Student: The target is a DUF4440 domain-containing protein from Verrucomicrobiota: MKFHLRCFRSLVLGLMWLLPAVGAGAEPAVIAALKADQARLAAMAAGDGAALGKLMSDQLNFVHSDGRVESKKDYVQNVLAGDVAYADVKTLDVETTQISADVVVVFGVQQMRKRLGTEWSNITLRYLGVWRNEAGHWRLVAWQSARPSGNSVVPGKK

The starting binder is a nanobody, numbered sequentially along its chain: QVQLQESGGGLVQAGGSLRLSCAASGSISPPLIMGWYRQAPGKEREFVAGIYVIGITVYADSVKGRFTISRDNDTVYLQMNSLKPEDTAVYYCAAADRPRGSGLSNMDYWGQGTQVTVSS

In silico complex, binder last:
């Protein structure tokens, strides 16, 4: 048995009430995953560890570009503690591949300024994120990034 | 199957402006990505600007600050200001609408192109 929660999307209003309205109108998985990836970038730039935690699965393995692996808990704690900060985060390219109704892989290139300790640096990362629909909430389940070989990435080129 | 039709090309003097439009038809929902590419004689086609259905915009460095991409459902626009002779090219509208492999480097559908000529 599941509890029926008042289902209201974050749309300003939405729908209430009698709305089962939901099955047939479901947002396409690719759109949901893209929105979740953009929300992750916004939460990173804001230092919003609580928002990051809502976007991450408890099963997350987050593999950094240097090969270090973090759990969701450790990643969120490092952001909340201020041990890492991000600024000027932007998407240079993003592609999607839908694997199933509930799983989308997002491939992207992001550029940002990252502070570790007291030093800011510019980084560009090519990344892969696996997003899964967990009971209506799209969450990051696996992450891997790498620094692009040979320098910066040109938008629209492989 | 998506069909794309460009309009708005033409001849303009350097420093001038043009607005390109591209309407997508043949799809029930708006394409995931729409964009503009250009090809000058003797050169490879290059990316100009792209816009995702969720509002992400991306620009080539050569047009940042001068060109603005926007979209209204199935129609994409390119406002081109401060035009330079090196902007002379055939401009192609493109769209991606597949759940697999759709990105700025993997467009699925292409228009026939519209000529933009910027005279000095």
């Amino acid at each position: 048995m599941k509890f029926h929660l008042r289902c209201f999307r974050s749309l300003v209003l939405g729908l209430m009430w009698l709305l089962p309205a939901v099955g047939a109108g479901a947002e396409p998985a690719v759109i949901a995953a893209l929105k979740a990836d953009q929300a992750r970038l916004a939460a990173m730039a804001a230092g919003d560890g609580a928002a990051l935690g809502k976007l991450m699965s408890d099963q997350l393995n987050f593999v950094h570009s240097d090969g270090r692996v973090e759990s969701k808990k450790d990643y969120v704690q490092n952001v909340l503690a201020g041990d890492v900060a991000y600024a000027d985060v932007k998407t240079l390219d993003v592609e999607t591949t839908q694997i199933s109704a509930d799983v989308v892989v997002v491939f992207g290139v992001q550029q940002m300024r990252k502070r570790l300790g007291t030093e800011w640096s510019n980084i560009t990362l090519r990344y892969l994120g696996v997003w899964r629909n967990e009971a209506g909430h799209w969450r990051l389940v696996a992450w891997q990034s790498a620094r692009p070989s040979g320098n910066s990435v040109v938008p629209g080129k492989k | 199957q998506v069909q794309l039709q460009e309009s708005g090309g033409g001849l303009v003097q350097a420093g001038g402006s043009l607005r390109l439009s591209c309407a997508a038809s043949g799809s029930i929902s708006p394409p995931l990505i729409m964009g503009w590419y250009r090809q000058a004689p003797g050169k490879e086609r290059e990316f100009v600007a792209g816009i995702y259905v969720i509002g992400i915009t991306v620009y080539a460095d050569s047009v940042k600050g001068r060109f603005t991409i926007s979209r209204d459902n199935d129609t994409v626009y390119l406002q081109m200001n401060s035009l330079k002779p090196e902007d002379t090219a055939v401009y192609y509208c493109a769209a991606a609408d597949r759940p697999r492999g759709s990105g700025l480097s993997n467009m699925d559908y292409w228009g026939q192109g519209t000529q933009v000529t910027v005279s000095s």

How does it sit?

Tutor: Every structure and binding outcome here is a prediction from modelled complexes, not a measurement. The binder's CDR1 and CDR2 rest against a target helix at V30, I31, L34, K35 and Q38. CDR2 also meets the strand running from T91, and CDR3 continues along it, pairing backbones with the target's T96 and Q98. The binder's F47 and S105 reach the target's tail around G156.

Student: Take Y52→F + G103→F. In CDR2, Y52 packs against target V94 and hydrogen-bonds to its backbone; in CDR3, G103 only grazes target V94 and E95. Is predicted binding tightened or loosened?

Tutor: Loosened greatly, by the look of it, with no reliable pose. Phenylalanine lacks tyrosine's hydrogen-bonding hydroxyl, and a ring at 103 may crowd the loop. Either could be responsible.

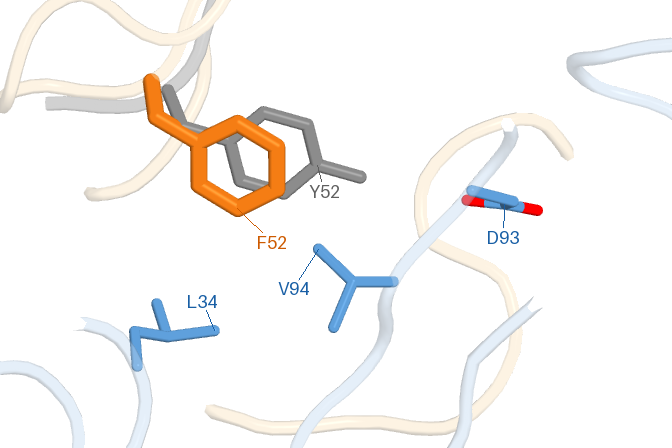
Y52→F is overlaid on the earlier pose near target L34, D93 and V94, with the old side chain gray, the new one orange and target residues blue. Here and below, any dashes link polar atoms that lie close in one sampled model; the text follows the consensus of the predictions, so the two can differ.

Student: My budget covers only predicted improvements. Does I54→G + P99→Y qualify? I54 lies against target I31, L34 and K35, while P99 pairs backbones with target Q98.

Tutor: It doesn't; predicted binding drops steeply, and no placement is convincing. Glycine removes the side chain covering that largely hydrophobic helix patch, and tyrosine may be too bulky at 99.

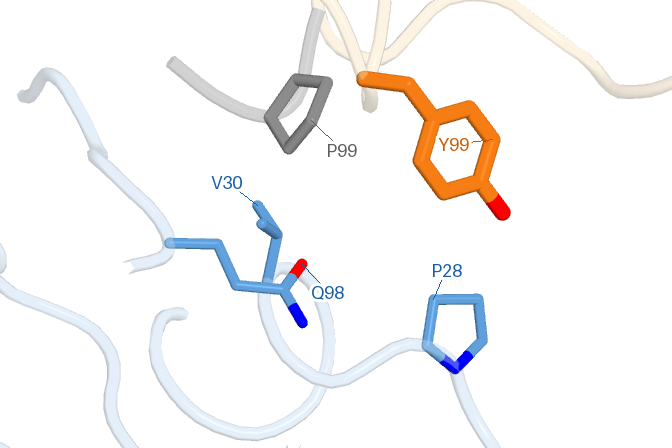
P99→Y is overlaid on the earlier pose near target P28, V30 and Q98.

Student: I56 contacts target Q38 and T91, and R100 leans on target T97. Is I56→G + R100→Y expected to enhance or reduce affinity?

Tutor: Expected to reduce it sharply, leaving the pose uncertain. Glycine probably leaves a gap between helix and strand, though the change at 100 may contribute.

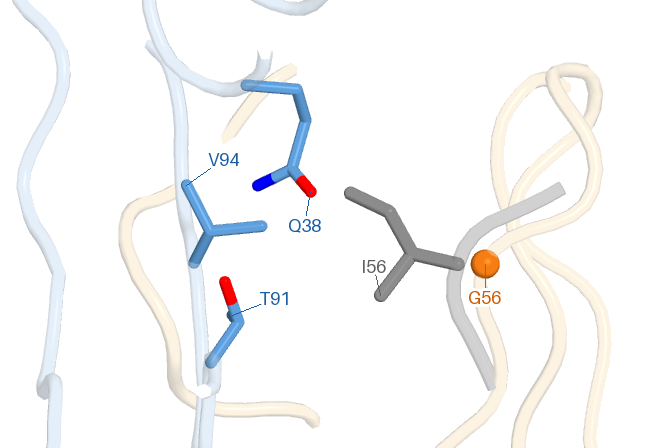
I56→G is overlaid on the earlier pose near target Q38, T91 and V94.

Student: Does Y52→F + I54→V tighten or loosen the modelled binding? These are the residues on target V94 and on the helix at I31, L34 and K35.

Tutor: It appears to loosen it greatly, without a dependable pose. Both mutations are conservative, removing just a hydroxyl and a methyl, which suggests CDR2 needs a precise fit.

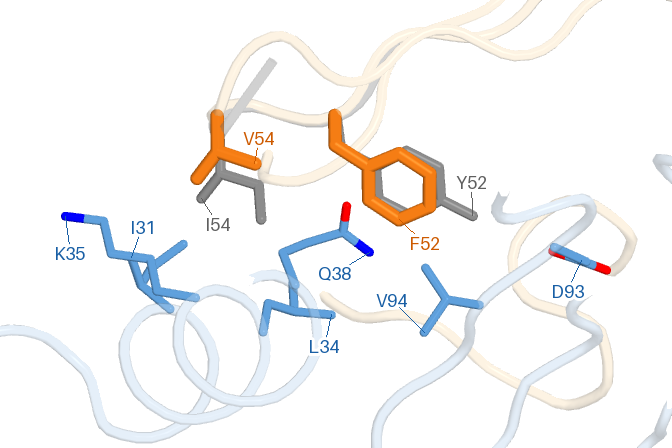
Y52→F + I54→V is overlaid on the earlier pose near target I31, L34, K35, D93 and V94.

Student: Does I56→N + G101→D earn a place in my budget? I56 touches target Q38 and T91, and G101's backbone hydrogen-bonds to target T96 and T97.

Tutor: It doesn't; computed binding falls a long way, and the binder finds no clear position. Asparagine may be too polar for that packing role, and aspartate may disturb a backbone that relies on glycine's flexibility.

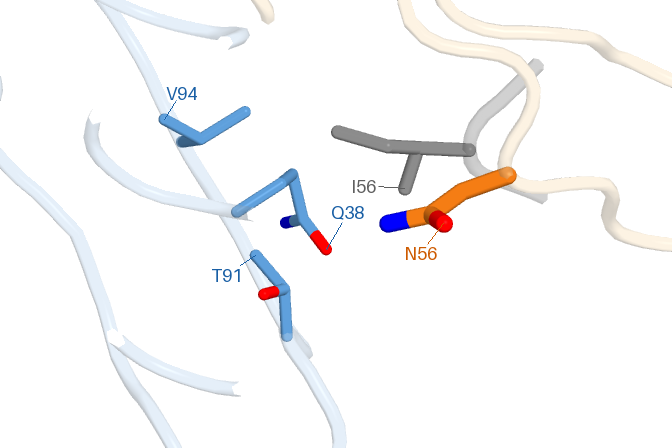
I56→N is shown with target Q38, T91 and V94.

Student: P99 and S102 pair backbones with target Q98 and T96, respectively. Should P99→I + S102→G enhance or reduce affinity?

Tutor: It is expected to reduce it, plainly though less drastically. No trustworthy pose emerges. Both mutations could alter the shape of CDR3 along the strand, but there are no contacts to confirm that.

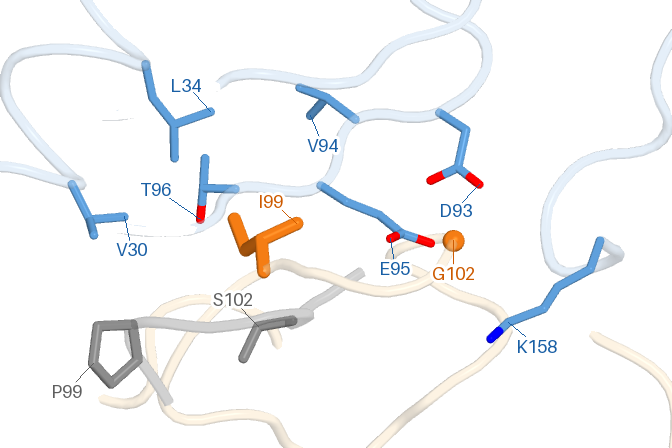
P99→I + S102→G is overlaid on the earlier pose near target V30, E95 and T96.

Student: With Y52→N + P99→F, changing the residues that bond to the backbone of target V94 and Q98, is predicted binding tighter or looser?

Tutor: Much looser, it seems, and the pose is unresolved. Asparagine can hydrogen-bond but probably lacks tyrosine's reach and packing surface. Another large ring at 99 may also fit poorly.

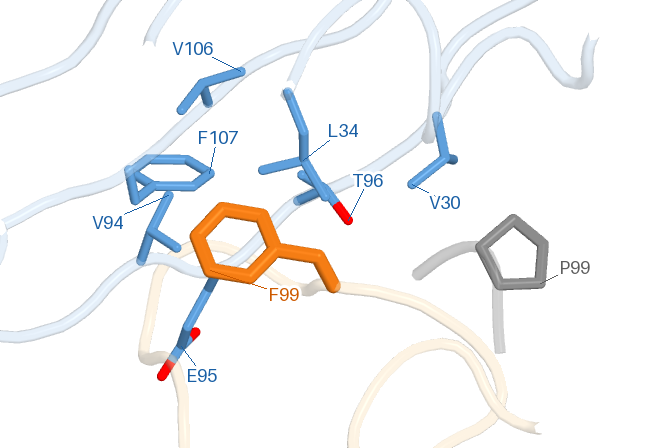
P99→F is overlaid on the earlier pose near target V30, L34, T96 and F107.

Student: Y52→H + P99→I alters those same contacts with target V94 and Q98. Does it qualify for funding?

Tutor: It doesn't; predicted binding is far weaker, with no credible pose. P99→I fares less badly alongside S102→G, hinting that the shorter histidine substitutes poorly for tyrosine, although nothing isolates that.

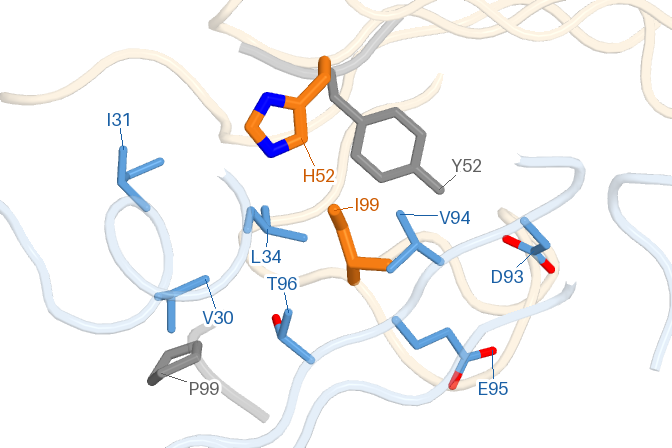
Y52→H + P99→I is overlaid on the earlier pose near target V30, L34, V94 and T96.

Student: V58 in CDR2 rests on target L92 and P155, and P99 has its backbone bond to target Q98. Is V58→I + P99→S expected to enhance or reduce affinity?

Tutor: Expected to enhance it greatly, so this candidate becomes the current lead. I58 keeps both contacts and adds target D93, while the binder's Y52 gains target L34. S99 has no lasting contact. The binder also loses F47's contact with target G156, R100's with T97, and G101's backbone pairing with T96. Isoleucine's extra carbon may fill the space between strand and tail, and serine may let CDR3 relax, but the credit cannot be divided.

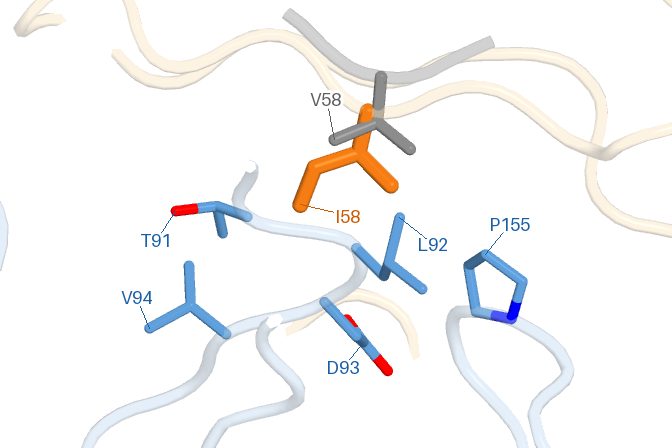
V58→I is shown with target L92, D93 and P155.

Student: On that lead, I58 touches target L92, D93 and P155, while G103 skims target V94 and E95. Does I58→Y + G103→S tighten or loosen predicted binding?

Tutor: It loosens it markedly, by the look of it, with no settled pose. Tyrosine may overfill the space at 58, or the loop may need glycine at 103.

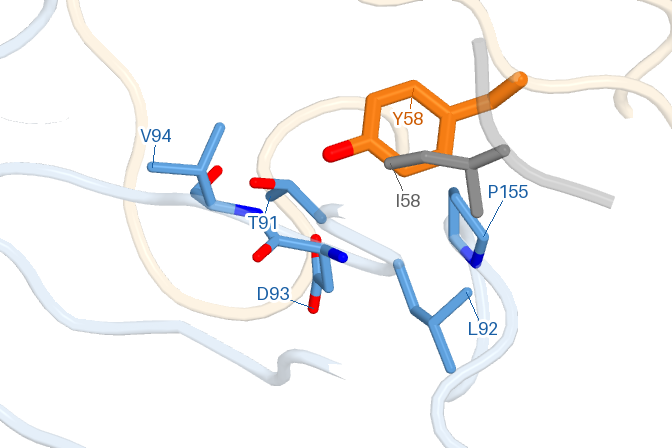
I58→Y is shown with target L92, D93 and P155.

Student: Is I56→L + S102→G worth my budget? I56 sits against target Q38 and T91, and S102 pairs backbones with target T96.

Tutor: It qualifies; predicted binding plainly rises, and this is now the current lead, retaining I58 and S99. L56 keeps the same partners. G102 keeps the pairing and adds further hydrogen bonding to target T96. The binder's S105 packs against target K158, while Y52 leaves target L34. Glycine may bring the loop closer to the strand, but S102→G also appears in a losing candidate with P99→I, so any benefit could depend on context or come from leucine.

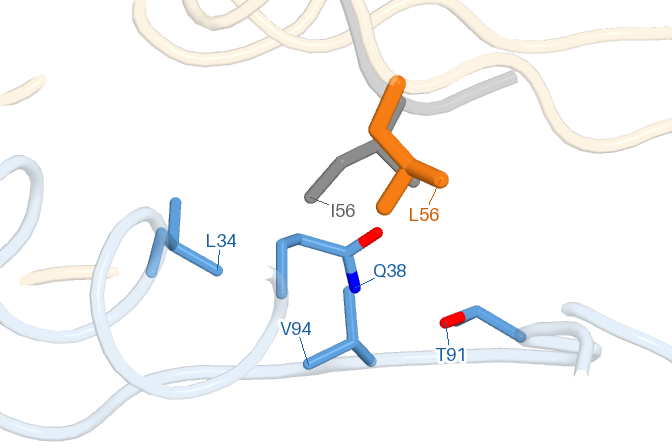
I56→L is shown with target L34, Q38, T91 and V94.

Student: G102 is bonded to target T96, and N106 now only brushes target E95. Is G102→Y + N106→R expected to enhance or reduce affinity?

Tutor: Expected to reduce it, by a clear margin. Y102 loses the bonds to T96 and scarcely reaches E95. R106 finds no stable partner, despite that nearby acid. The bulky ring probably disrupts the backbone pairing.

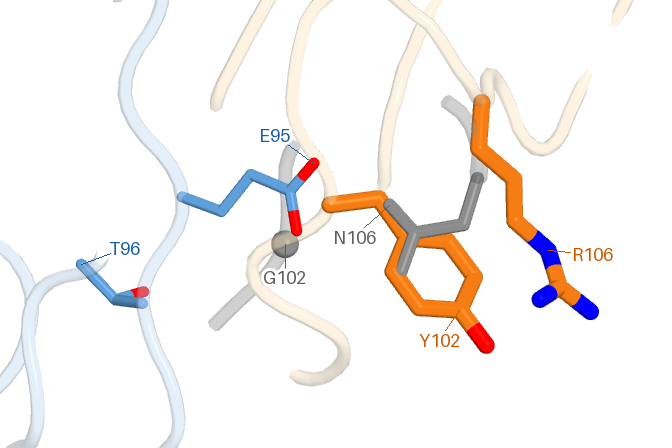
G102→Y + N106→R is shown with target E95 and T96.

Student: Y52 holds target V94, and L56 meets target Q38 and T91. Is modelled binding tightened or loosened by Y52→R + L56→M?

Tutor: Loosened severely, it seems, and no pose is reliable. Both replacements are long and flexible, and may not reproduce the fit of a rigid ring and a compact branched chain.

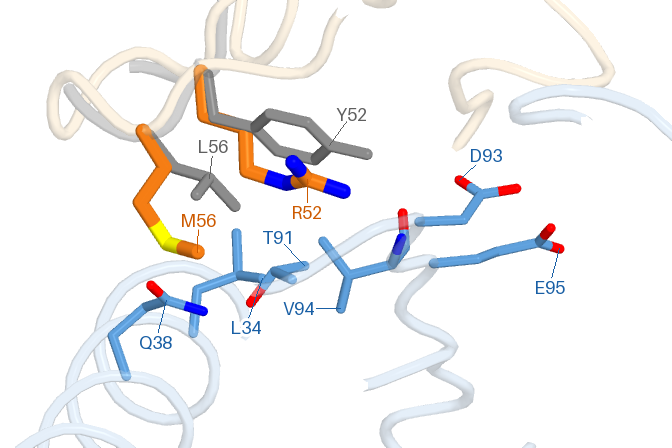
Y52→R + L56→M is overlaid on the earlier pose near target Q38, T91, D93 and V94.

Student: L32 in CDR1 contacts target V30, and Y59 in CDR2 lightly touches target P155. Does L32→Y + Y59→V make the budget?

Tutor: It doesn't; predicted binding falls heavily, with no convincing placement. Tyrosine could crowd the helix, or losing the ring at 59 could unsettle CDR2. The contacts don't decide between these.

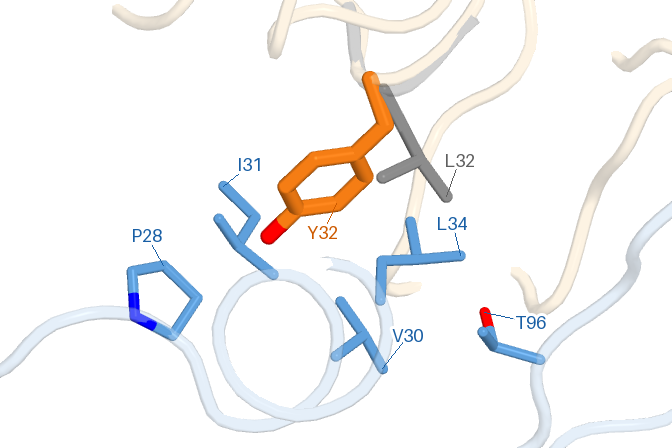
L32→Y is overlaid on the earlier pose near target P28, V30 and I31.

Student: I58 lies on target L92, D93 and P155, and L104 just grazes target D93, P155 and G156. Should I58→L + L104→H enhance or reduce affinity?

Tutor: It is expected to reduce it distinctly. L58 keeps only D93, while H104 hydrogen-bonds to D93 and packs against P155. The binder's Y52, D61 and R98 gain target L34, V154 and I31, respectively, but S105 loses target G156 and K158. The new contacts apparently don't compensate, and isoleucine's branching may suit 58 better than leucine's.

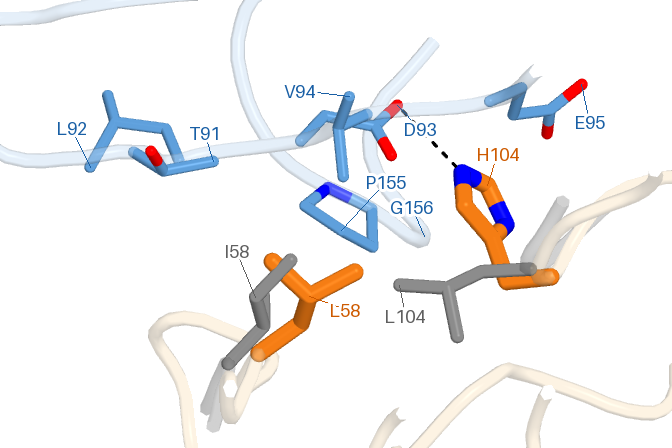
I58→L + L104→H is shown with target L92, D93, P155 and G156.

Student: I54 now rests on target L34 and K35, and G101 hardly touches target V30 and T96. Does I54→V + G101→L tighten or loosen predicted binding?

Tutor: It looks greatly loosened. V54 keeps the helix contacts and adds target I31, and L101 packs against T96. The binder's F47, Y52 and I58 gain target G156, D93 and T91, respectively. However, I58 loses D93, and the backbone pairings of R100 with target Q98 and G102 with target T96 both disappear. Leucine at 101 may be prying CDR3 off the strand, though valine isn't cleared.

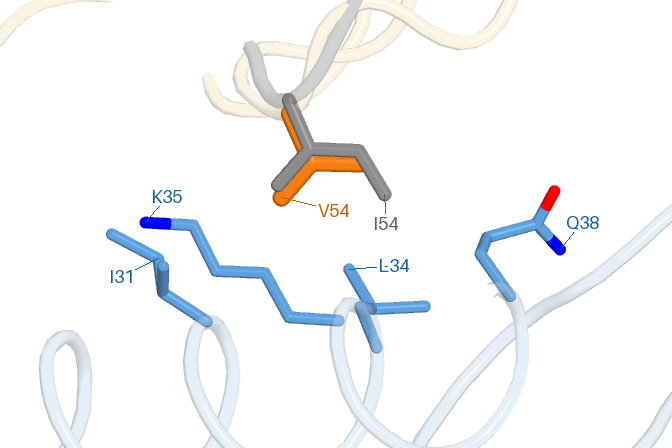
I54→V is shown with target I31, L34, K35 and Q38.

Student: Would I54→L + L56→Y qualify for my budget? I54 covers target L34 and K35, and L56 covers target Q38 and T91.

Tutor: It wouldn't; computed binding is far weaker, and the pose is undetermined. Leucine changes the branching against the helix, and tyrosine may be too large between helix and strand.

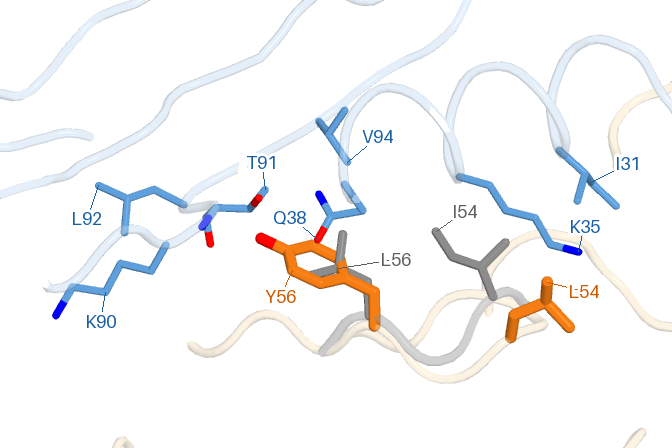
I54→L + L56→Y is overlaid on the earlier pose near target K35, Q38 and T91.

Student: Which design comes out best overall?

Tutor: The one carrying I56→L + V58→I + P99→S + S102→G, predicted to bind far better than the start, with a confidently modelled interface: QVQLQESGGGLVQAGGSLRLSCAASGSISPPLIMGWYRQAPGKEREFVAGIYVIGLTIYADSVKGRFTISRDNDTVYLQMNSLKPEDTAVYYCAAADRSRGGGLSNMDYWGQGTQVTVSS

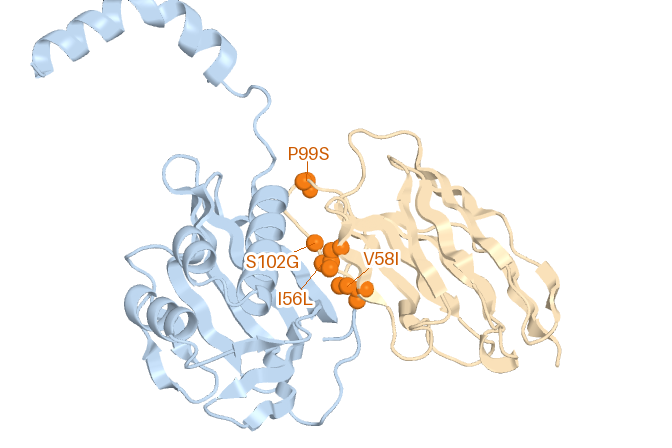
The final complex shows the target in pale blue, the binder in pale orange and the side chains that differ from the start as orange spheres.

Student: So what does this target want from a binder?

Tutor: The predictions favor closely fitted hydrophobic residues on its helix and strand. The binder's L32 covers target V30, V53 covers I31, and I54 covers L34 and K35. Leucine suits 56, against target Q38 and T91, and isoleucine suits 58, against L92, D93 and P155. Tyrosine is favored at 52, where it both packs against target V94 and bonds to its backbone.

In CDR3, they favor backbone pairing, from R100 to target Q98 and G102 to target T96, with small residues around it: serine at 99 and glycine at 101 through 103. The binder's F47 and S105 hold the target's tail.

Since every mutation comes paired, individual preferences remain inferences. Still, the predictions argue against replacing Y52 or I54, putting glycine or asparagine at 56, placing aromatic rings at 56 or 58, and adding bulk that could break CDR3's pairing with the strand.